# Nanobody recognition of a ferritin/DPS domain

The target is a ferritin/DPS domain-containing protein from Pseudomonadota.

Target sequence: MSKIQVLKTLHATLKSFTFEMQKYHWMIKGKGFYELHKAFEGLYNWGFEQEDEIAERLLIIGDKPLLNLTEVMQLNQINVLPENELTEANMINNLKNSFDVFLNLARQGLELCENDVGTDSLLSDFIADVEKQAWMLKAYLA

Starting nanobody, numbered sequentially along the chain: QVQLQESGGGLVQAGGSLRLSCAASGSNRRFYFMGWYRQAPGKQREFVAISFLGFLFSAGSVKGRFTISRDNAKNTVYLQMNSLEPEDTAVYYCNVFLGSRDYWGQGTQVTVSA

In silico complex, binder last:
């Protein structure tokens, strides 16, 4: 997989994640509602910003971001929960799994940067953010 | 050049309340990880509360008494401290995690008298 293919896959996966977190924000119910409703909002705002970072990096290095939803659906690597599975437990489990998908993709891309220090820096910061999120989520759930 | 401006500390009687605030600036990146730590005389710095990506989490020792909140438009976190006890006396530090680094404020003194 090339650096460009990883970046496009990340773009698709982040776009899908952002929408998935919006779904969780809308549909979360139960005793965890107030905390999780706000948390999923923070997550989709983070997702929007990461999409922009990846898309602009692709343009800076002479390529294009994904420009249609068909490509997004085809390249997405995270699980998209159907309506009948939108429970708190499933949302949290899918969030944890989505962090693992992001780390795997970004680490693959990091190995492909060669002398592209701009992409290296972007992916390194993204990895650090996701690692901290995953660690804090684990602590929150303990 | 991340800069953290803390305020709201002071002297309060036991059972009282204080609200701390911390405004972050000096980066064109968004501040997703902002929180509070404290250090009492002769002790190590300890975690109090954090706001991370919309999650809010407080240490067990202050849960139910201290509440963290956040104003994203101002890049500001607040620590509402209720039912204060003398053992809450400490310097309270704002913390930001950004770009694989921890940044710290100068600290604000909270003193709870019996």
């Amino acid at each position: 997989m090339s650096k460009i293919q990883v970046l496009k896959t990340l773009h698709a996966t982040l776009k899908s994640f952002t929408f998935e977190m919006q779904k969780y924000h809308w549909m979360i119910k139960g005793k965890g509602f107030y905390e999780l409703h706000k948390a999923f909002e923070g997550l989709y705002n983070w997702g929007f910003e990461q999409e922009d970072e990846i898309a602009e990096r692709l343009l800076i290095i002479g390529d294009k971001p994904l420009l249609n939803l068909t490509e997004v659906m085809q390249l997405n690597q995270i699980n998209v929960l159907p309506e009948n599975e939108l429970t708190e437990a499933n949302m949290i489990n899918n969030l944890k799994n989505s962090f693992d998908v992001f780390l795997n993709l970004a680490r693959q891309g990091l190995e492909l940067c060669e002398n592209d220090v701009g992409t290296d820096s972007l992916l390194s910061d993204f990895i650090a953010d996701v690692e901290k999120q995953a660690w804090m989520l684990k602590a929150y759930l303990a | 050049q991340v800069q953290l401006q803390e305020s709201g500390g002071g002297l309060v009687q036991a059972g009282g309340s204080l609200r701390l605030s911390c405004a972050a600036s000096g980066s064109n990146r968004r501040f997703y990880f902002m929180g509070w730590y404290r250090q009492a005389p002769g002790k190590q710095r300890e975690f109090v509360a954090i706001s991370f990506l919309g999650f809010l989490f407080s240490a067990g020792s202050v849960k139910g008494r201290f509440t963290i909140s956040r104003d994203n438009a101002k890049n500001t976190v607040y620590l509402q401290m209720n039912s204060l006890e003398p053992e809450d006396t400490a310097v309270y530090y704002c913390n930001v995690f950004l770009g694989s680094r921890d940044y710290w404020g100068q600290g604000t003194q909270v003193t709870v008298s019996a």

Every structure and binding outcome here is a computed prediction, not a measurement.

## 1. Asp102 to Gln

The first variant removes a negative charge from the binder's CDR3 loop. The starting design has no reliable placement on the target, so Asp102 has no assignable partners. Predicted binding is weaker with Gln. The variant cannot be placed reliably either, leaving the loss unexplained, and the starting design remains the incumbent.

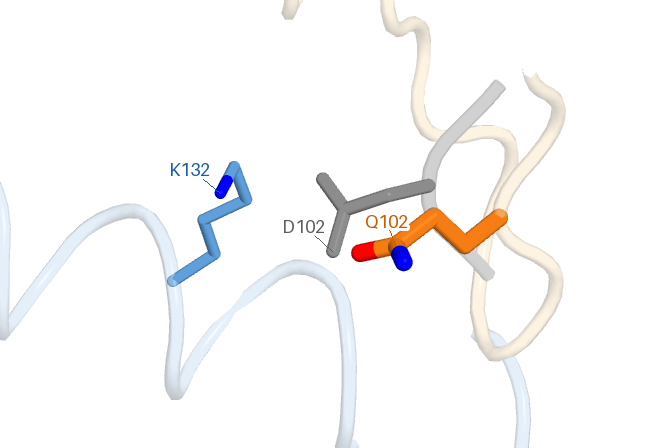
Asp102 to Gln near target Lys132, with the old side chain in gray, the new one in orange and the target in blue. Throughout, dashed lines are the polar contacts of just the one model drawn; the description keeps to bonds found in a majority of the models.

## 2. Gly99 to Arg

Gly99, also in CDR3 and without defined contacts, becomes arginine. This variant is a better predicted binder and becomes the incumbent. Arg99 forms a salt bridge with target Glu53, suggesting that a long, positive side chain helps anchor the loop on an acidic surface.

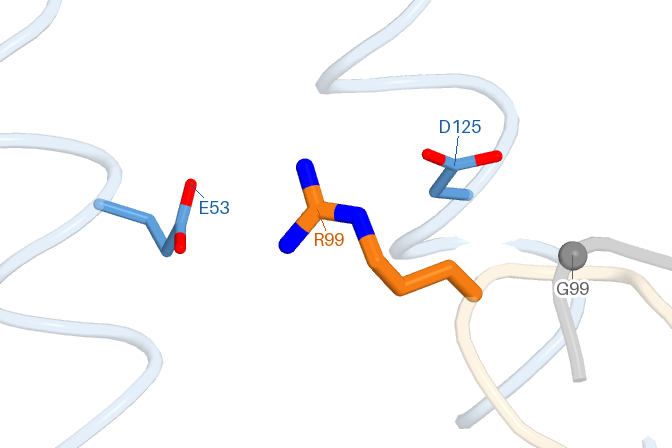
Gly99 to Arg, with target Glu53 and Asp125.

## 3. Tyr32 to Phe and Phe52 to His

In CDR1, Tyr32 lies against target Asn45, Trp46 and Glu49, hydrogen bonding to Glu49 and to the backbone of Asn45 and Trp46. In CDR2, Phe52 rests on target Met136 and Leu137. Together the mutations are computed to be unfavorable, and they are dropped. The binder loses its defined placement. Removing the tyrosine hydroxyl or bringing a polar ring to a nonpolar patch could each be responsible.

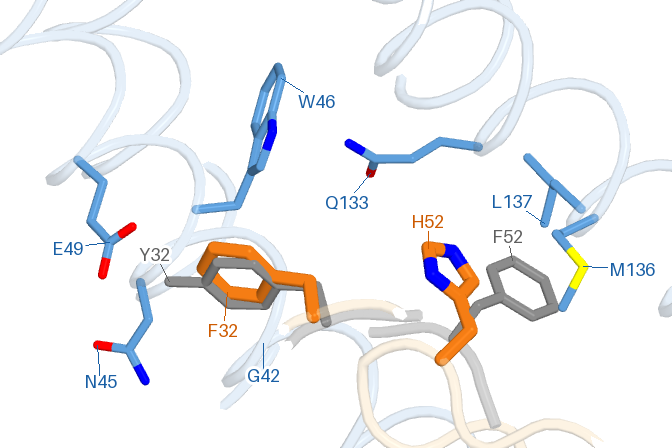
Tyr32 to Phe and Phe52 to His, with target residues including Asn45, Trp46, Glu49 and Met136.

## 4. Gly54 to Asp

Gly54 in CDR2 only grazes target Glu35, Lys38 and Ala39. With aspartate there, predicted binding is much stronger, and the mutation joins Arg99 in the incumbent.

Asp54 lies against target Lys38, where its negative charge plausibly complements the lysine, although no salt bridge is modelled. Elsewhere, binder Phe33 gains contact with target Asp129 and Met136, and framework Phe47 with target Trp135. Binder Arg30 leaves target Asn45, and Tyr32 gives up its hydrogen bonds to the target backbone. Part of the benefit may therefore come from a resettling of the whole interface.

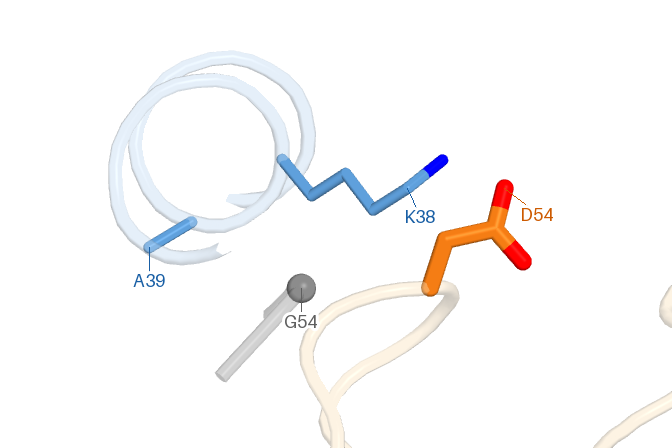
Gly54 to Asp, with target Lys38 and Ala39.

## 5. Phe97 to Ile

The ring of CDR3 Phe97 sits against target Ala128 and Lys132. Exchanging it for isoleucine is predicted to destabilize the complex greatly, so Phe97 stays. No dependable binding geometry remains. A shorter, branched side chain probably cannot cover the alanine and the lysine's hydrocarbon stem as a flat ring does.

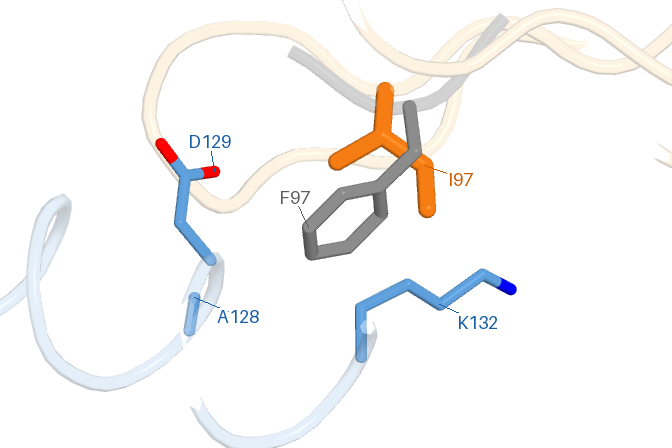
Phe97 to Ile, with target Ala128, Asp129 and Lys132.

## 6. Asp54 to Gln

Binder Asp54, which contacts target Lys38, becomes a longer, neutral amide. The variant is a poorer predicted binder, and the incumbent stands. Gln54 still meets Lys38, while binder Tyr32 regains its hydrogen bond to the target Asn45 backbone and Phe33 loses target Asp129. Because aspartate outperforms both glycine and glutamine, its charge probably matters beyond simple contact.

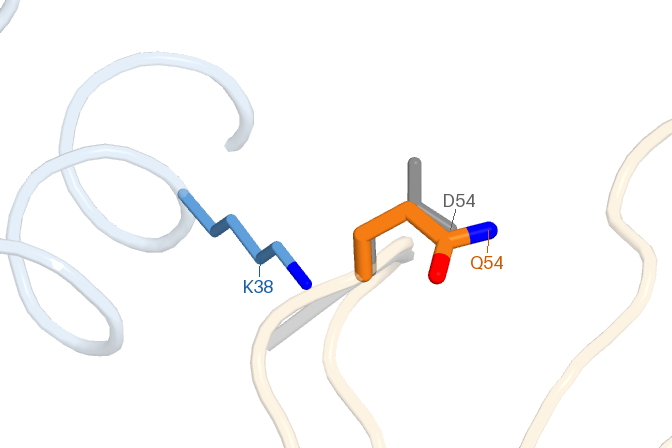
Asp54 to Gln beside target Lys38.

## 7. Phe52 to Leu

Binder Phe52 now nestles among target Gly42, Leu43, Trp46, Gln133 and Met136. With leucine, predicted binding is essentially unchanged, and the incumbent keeps Phe52. Leu52 holds Gly42, Leu43 and Met136 but not Trp46 or Gln133. Binder Tyr32 picks up target Asn45, and Phe55 picks up target Lys38, which may compensate. Nonpolar bulk appears sufficient here without an aromatic ring.

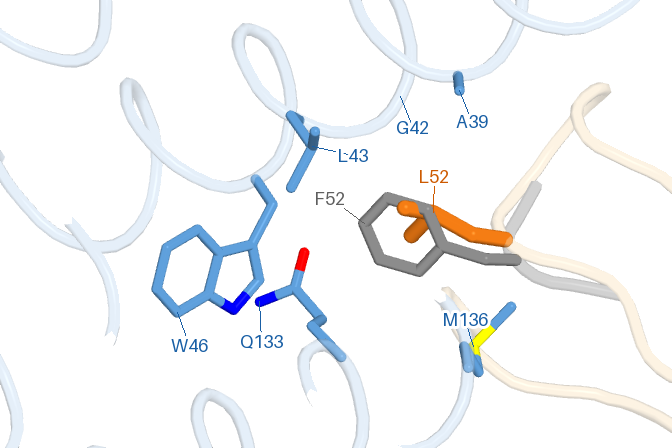
Phe52 to Leu, with target residues including Gly42, Leu43, Trp46, Gln133 and Met136.

## 8. Arg30 to Asn and Leu53 to Ser

Arg30 in CDR1 forms a salt bridge with target Glu49, while Leu53 in CDR2 brushes target Gly42 and Asn45. Predicted binding is weaker when both are mutated, and neither change is kept. Asn30 hydrogen bonds to Glu49, Ser53 only skims Gly42, and binder Tyr32 gains a hydrogen bond to the target Trp46 backbone. The cost could lie in the lost charge pair, the lost leucine or both.

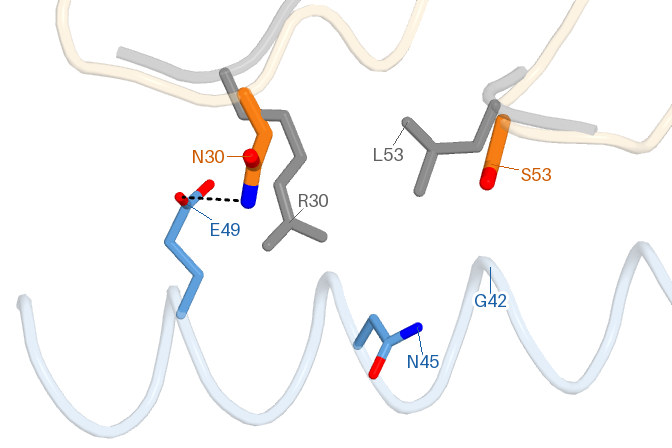
Arg30 to Asn and Leu53 to Ser, with target Gly42, Asn45 and Glu49.

## 9. Phe33 to Tyr and Phe52 to Tyr

Each ring gains a hydroxyl. Phe33 in CDR1 contacts target Asp129, Lys132, Gln133 and Met136, sharing Gln133 and Met136 with binder Phe52. The pair is computed to be strongly unfavorable and is discarded. The nanobody no longer has a reliable position on the target. Hydroxyls may crowd these sites or be buried without partners, but the effects of the two mutations cannot be separated.

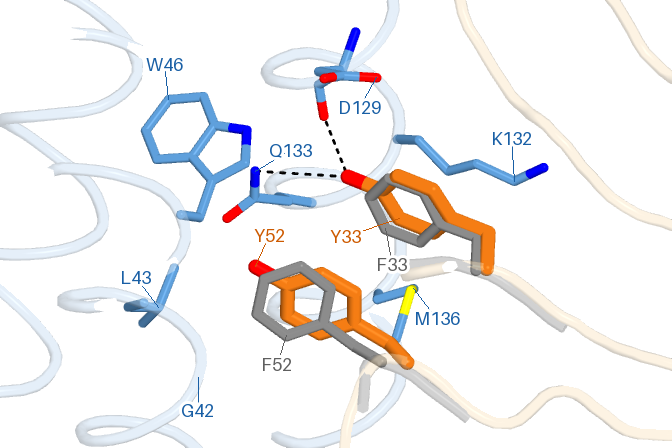
Phe33 to Tyr and Phe52 to Tyr, with target residues including Trp46, Lys132, Gln133 and Met136.

## 10. Phe55 to Tyr

Phe55 in CDR2 lies against target Glu35, Ala39, Met136 and Tyr140. Adding a hydroxyl gives a much poorer predicted binder, leaving the incumbent in place. Tyr55 keeps the other partners but loses Tyr140, as does nearby binder Phe57. The hydroxyl seems to disrupt an aromatic cluster around this target tyrosine.

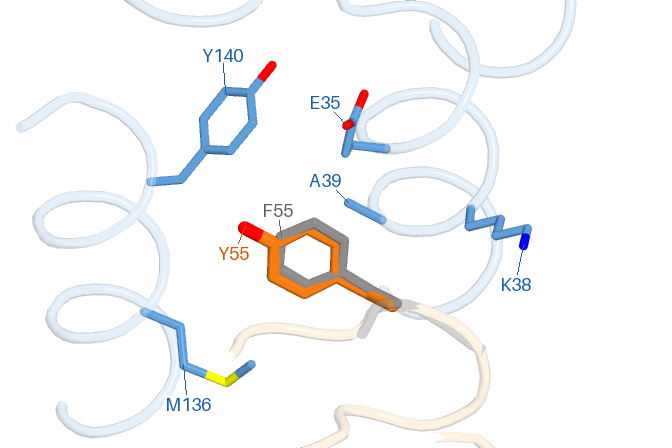
Phe55 to Tyr, with target Glu35, Lys38, Ala39, Met136 and Tyr140.

## 11. Phe31 to Ile and Ser58 to Ala

Neither Phe31 in CDR1 nor Ser58 in CDR2 has a lasting contact with the target. Mutating both is predicted to stabilize the complex, and this variant becomes the incumbent. The new residues make no persistent contact either, and binder Phe33 loses target Asp129, so the contacts do not explain the gain. An effect on loop shape is possible, from either mutation or both.

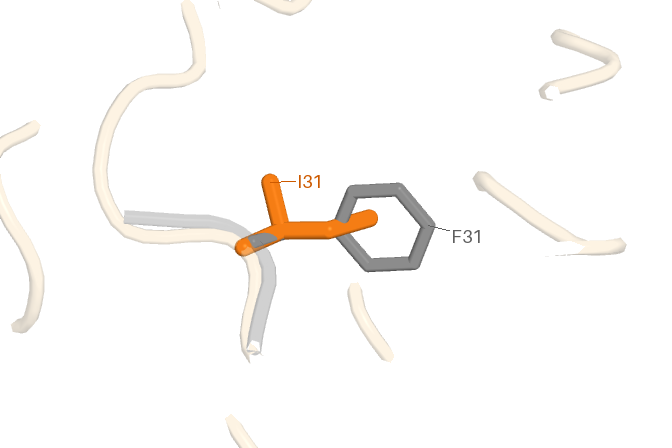
Phe31 to Ile, with no target residue near enough to be drawn.

## 12. Leu53 to Gly

This mutation removes the side chain of binder Leu53, which only lightly touches target Gly42 and Asn45. It is computed to be unfavorable and is not retained. Gly53 has no stable partner. Binder Arg30 gains a salt bridge with target Glu49 and Tyr32 a hydrogen bond to the Asn45 backbone, but binder Ile50 and Phe57 lose target Trp135 and Met136, respectively. Glycine may loosen CDR2 and disturb its neighbors' packing.

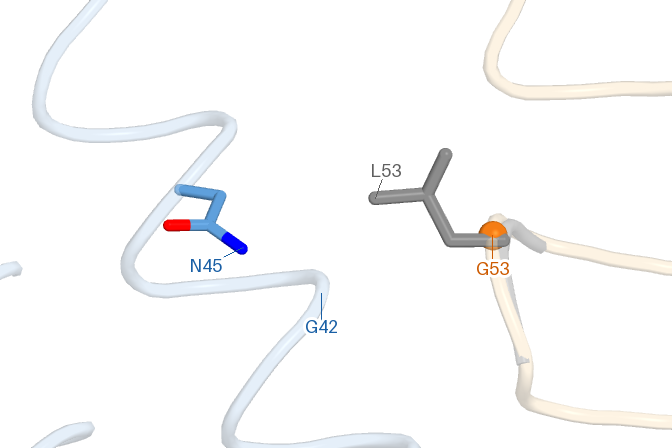
Leu53 to Gly, with target Gly42 and Asn45.

## 13. Arg29 to Tyr and Leu53 to Gly

The same glycine mutation is combined with replacement of CDR1 Arg29, which forms a salt bridge with target Glu53. Predicted binding is much weaker than the incumbent's, and both are set aside. Neither new residue holds on to the target. Binder Arg30 again pairs with target Glu49, Phe57 again loses target Met136, and Asp54 comes close to the like-charged target Glu41. Since Gly53 alone costs less, the extra penalty probably reflects the loss of Arg29 and its salt bridge.

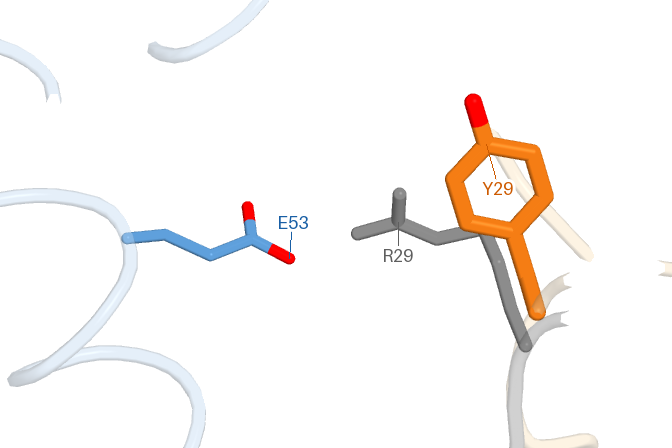
Arg29 to Tyr, with target Glu53.

## 14. Phe33 to Met

Binder Phe33, resting on target Lys132, Gln133 and Met136, becomes a flexible nonpolar chain. The result is a poorer predicted binder, so the ring stays. Met33 touches the same residues, and binder Asp102 even gains a salt bridge with Lys132. The contacts alone do not account for the loss, though a rigid ring may fit more snugly and sacrifice less freedom on binding.

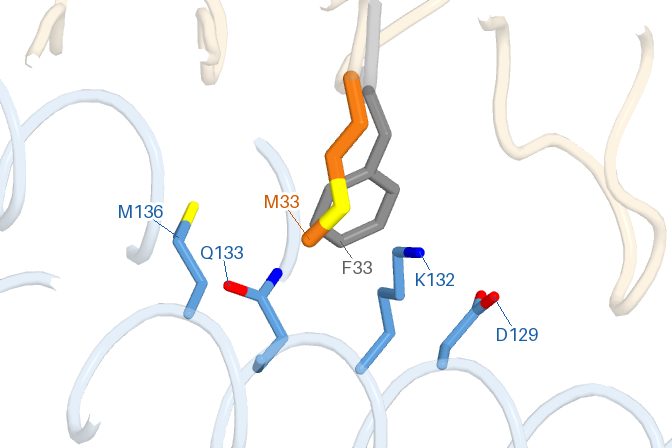
Phe33 to Met, with target Asp129, Lys132, Gln133 and Met136.

## 15. Phe33 to Leu and Asp102 to Gly

Here the ring against target Lys132, Gln133 and Met136 becomes leucine, and binder Asp102, in marginal contact with Lys132, becomes glycine. The combination is predicted to destabilize the complex severely and is rejected. The binder's placement becomes uncertain. Other single mutations at both positions also weaken predicted binding, so either change could contribute.

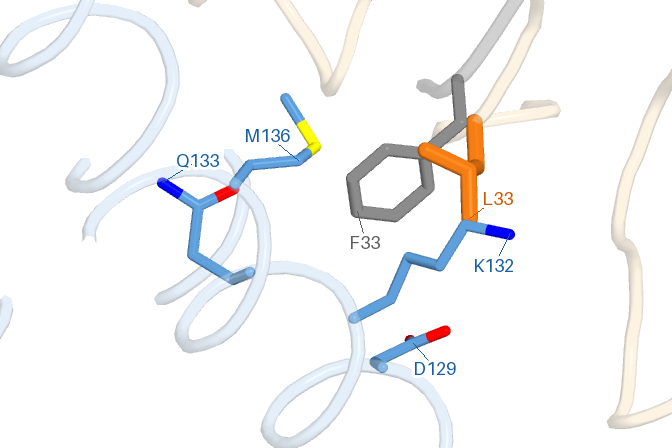
Phe33 to Leu, with target Asp129, Lys132, Gln133 and Met136.

## 16. Leu53 to Asn

Binder Leu53, at the edge of target Gly42 and Asn45, becomes a polar residue of similar size. Predicted binding is much weaker, and leucine is kept. Asn53 makes the same glancing contacts. Binder Arg30 gains a salt bridge with target Glu49, and Tyr32 gains hydrogen bonds to the target backbone at Asn45 and Trp46, yet Phe57 loses target Met136. That loss also accompanies glycine, suggesting that leucine supports the packing of CDR2 indirectly.

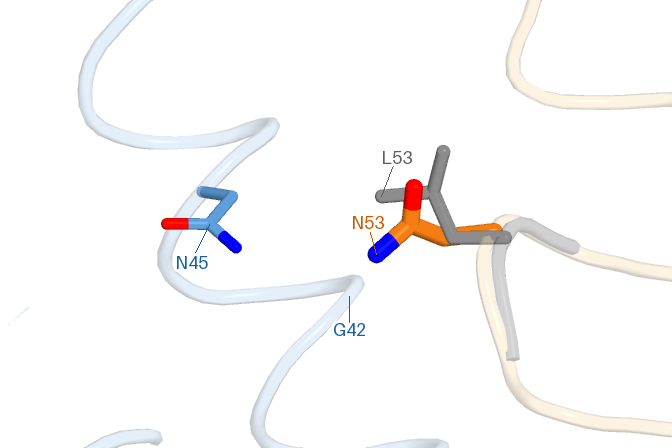
Leu53 to Asn, with target Gly42 and Asn45.

## The final design and what the target favors

The best design is variant 11, which carries Phe31 to Ile, Gly54 to Asp, Ser58 to Ala and Gly99 to Arg. It is a much better predicted binder than the start, and its interface is modelled with confidence.

Final sequence: QVQLQESGGGLVQAGGSLRLSCAASGSNRRIYFMGWYRQAPGKQREFVAISFLDFLFAAGSVKGRFTISRDNAKNTVYLQMNSLEPEDTAVYYCNVFLRSRDYWGQGTQVTVSA

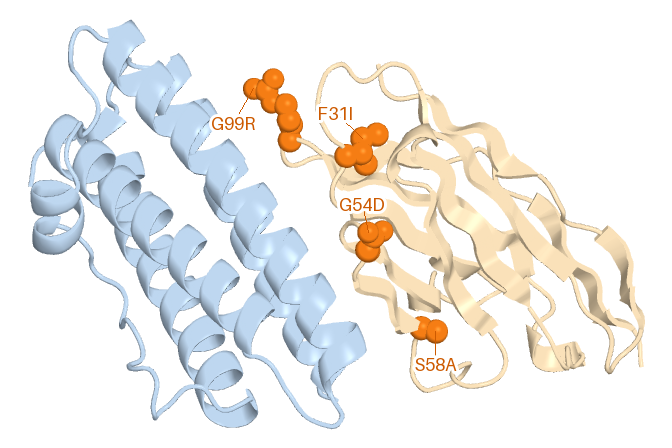
The final complex, with the target in pale blue, the binder in pale orange and side chains that differ from the start as orange spheres.

The predictions favor a nonpolar binder surface laid across the target's helices and centered on target Met136, which meets binder Phe33, Ile50, Phe52, Phe55 and Phe57. Around it, binder Phe47 covers target Trp135, Phe97 covers target Ala128 and Lys132, and Tyr32 engages target Trp46 and Glu49. Phenylalanine is preferred to the alternatives tried at binder positions 33, 55 and 97. Position 52 also accepts leucine, and position 53 favors leucine despite little direct contact.

Around this core, the predictions favor complementary charges: binder Asp54 beside target Lys38, Arg29 paired with target Glu53, and arginine at position 99. Arg99 first pairs with Glu53, but in the final complex it bridges to target Asp125, which also hydrogen bonds to binder Ser100.

The predictions argue against making the core rings more polar, most clearly at position 55, against small or polar residues at position 53, and against neutralizing the surrounding charges. Extra hydrogen bonds or salt bridges are not a computed improvement in these variants when they come at the expense of packing on target Trp135 or Met136.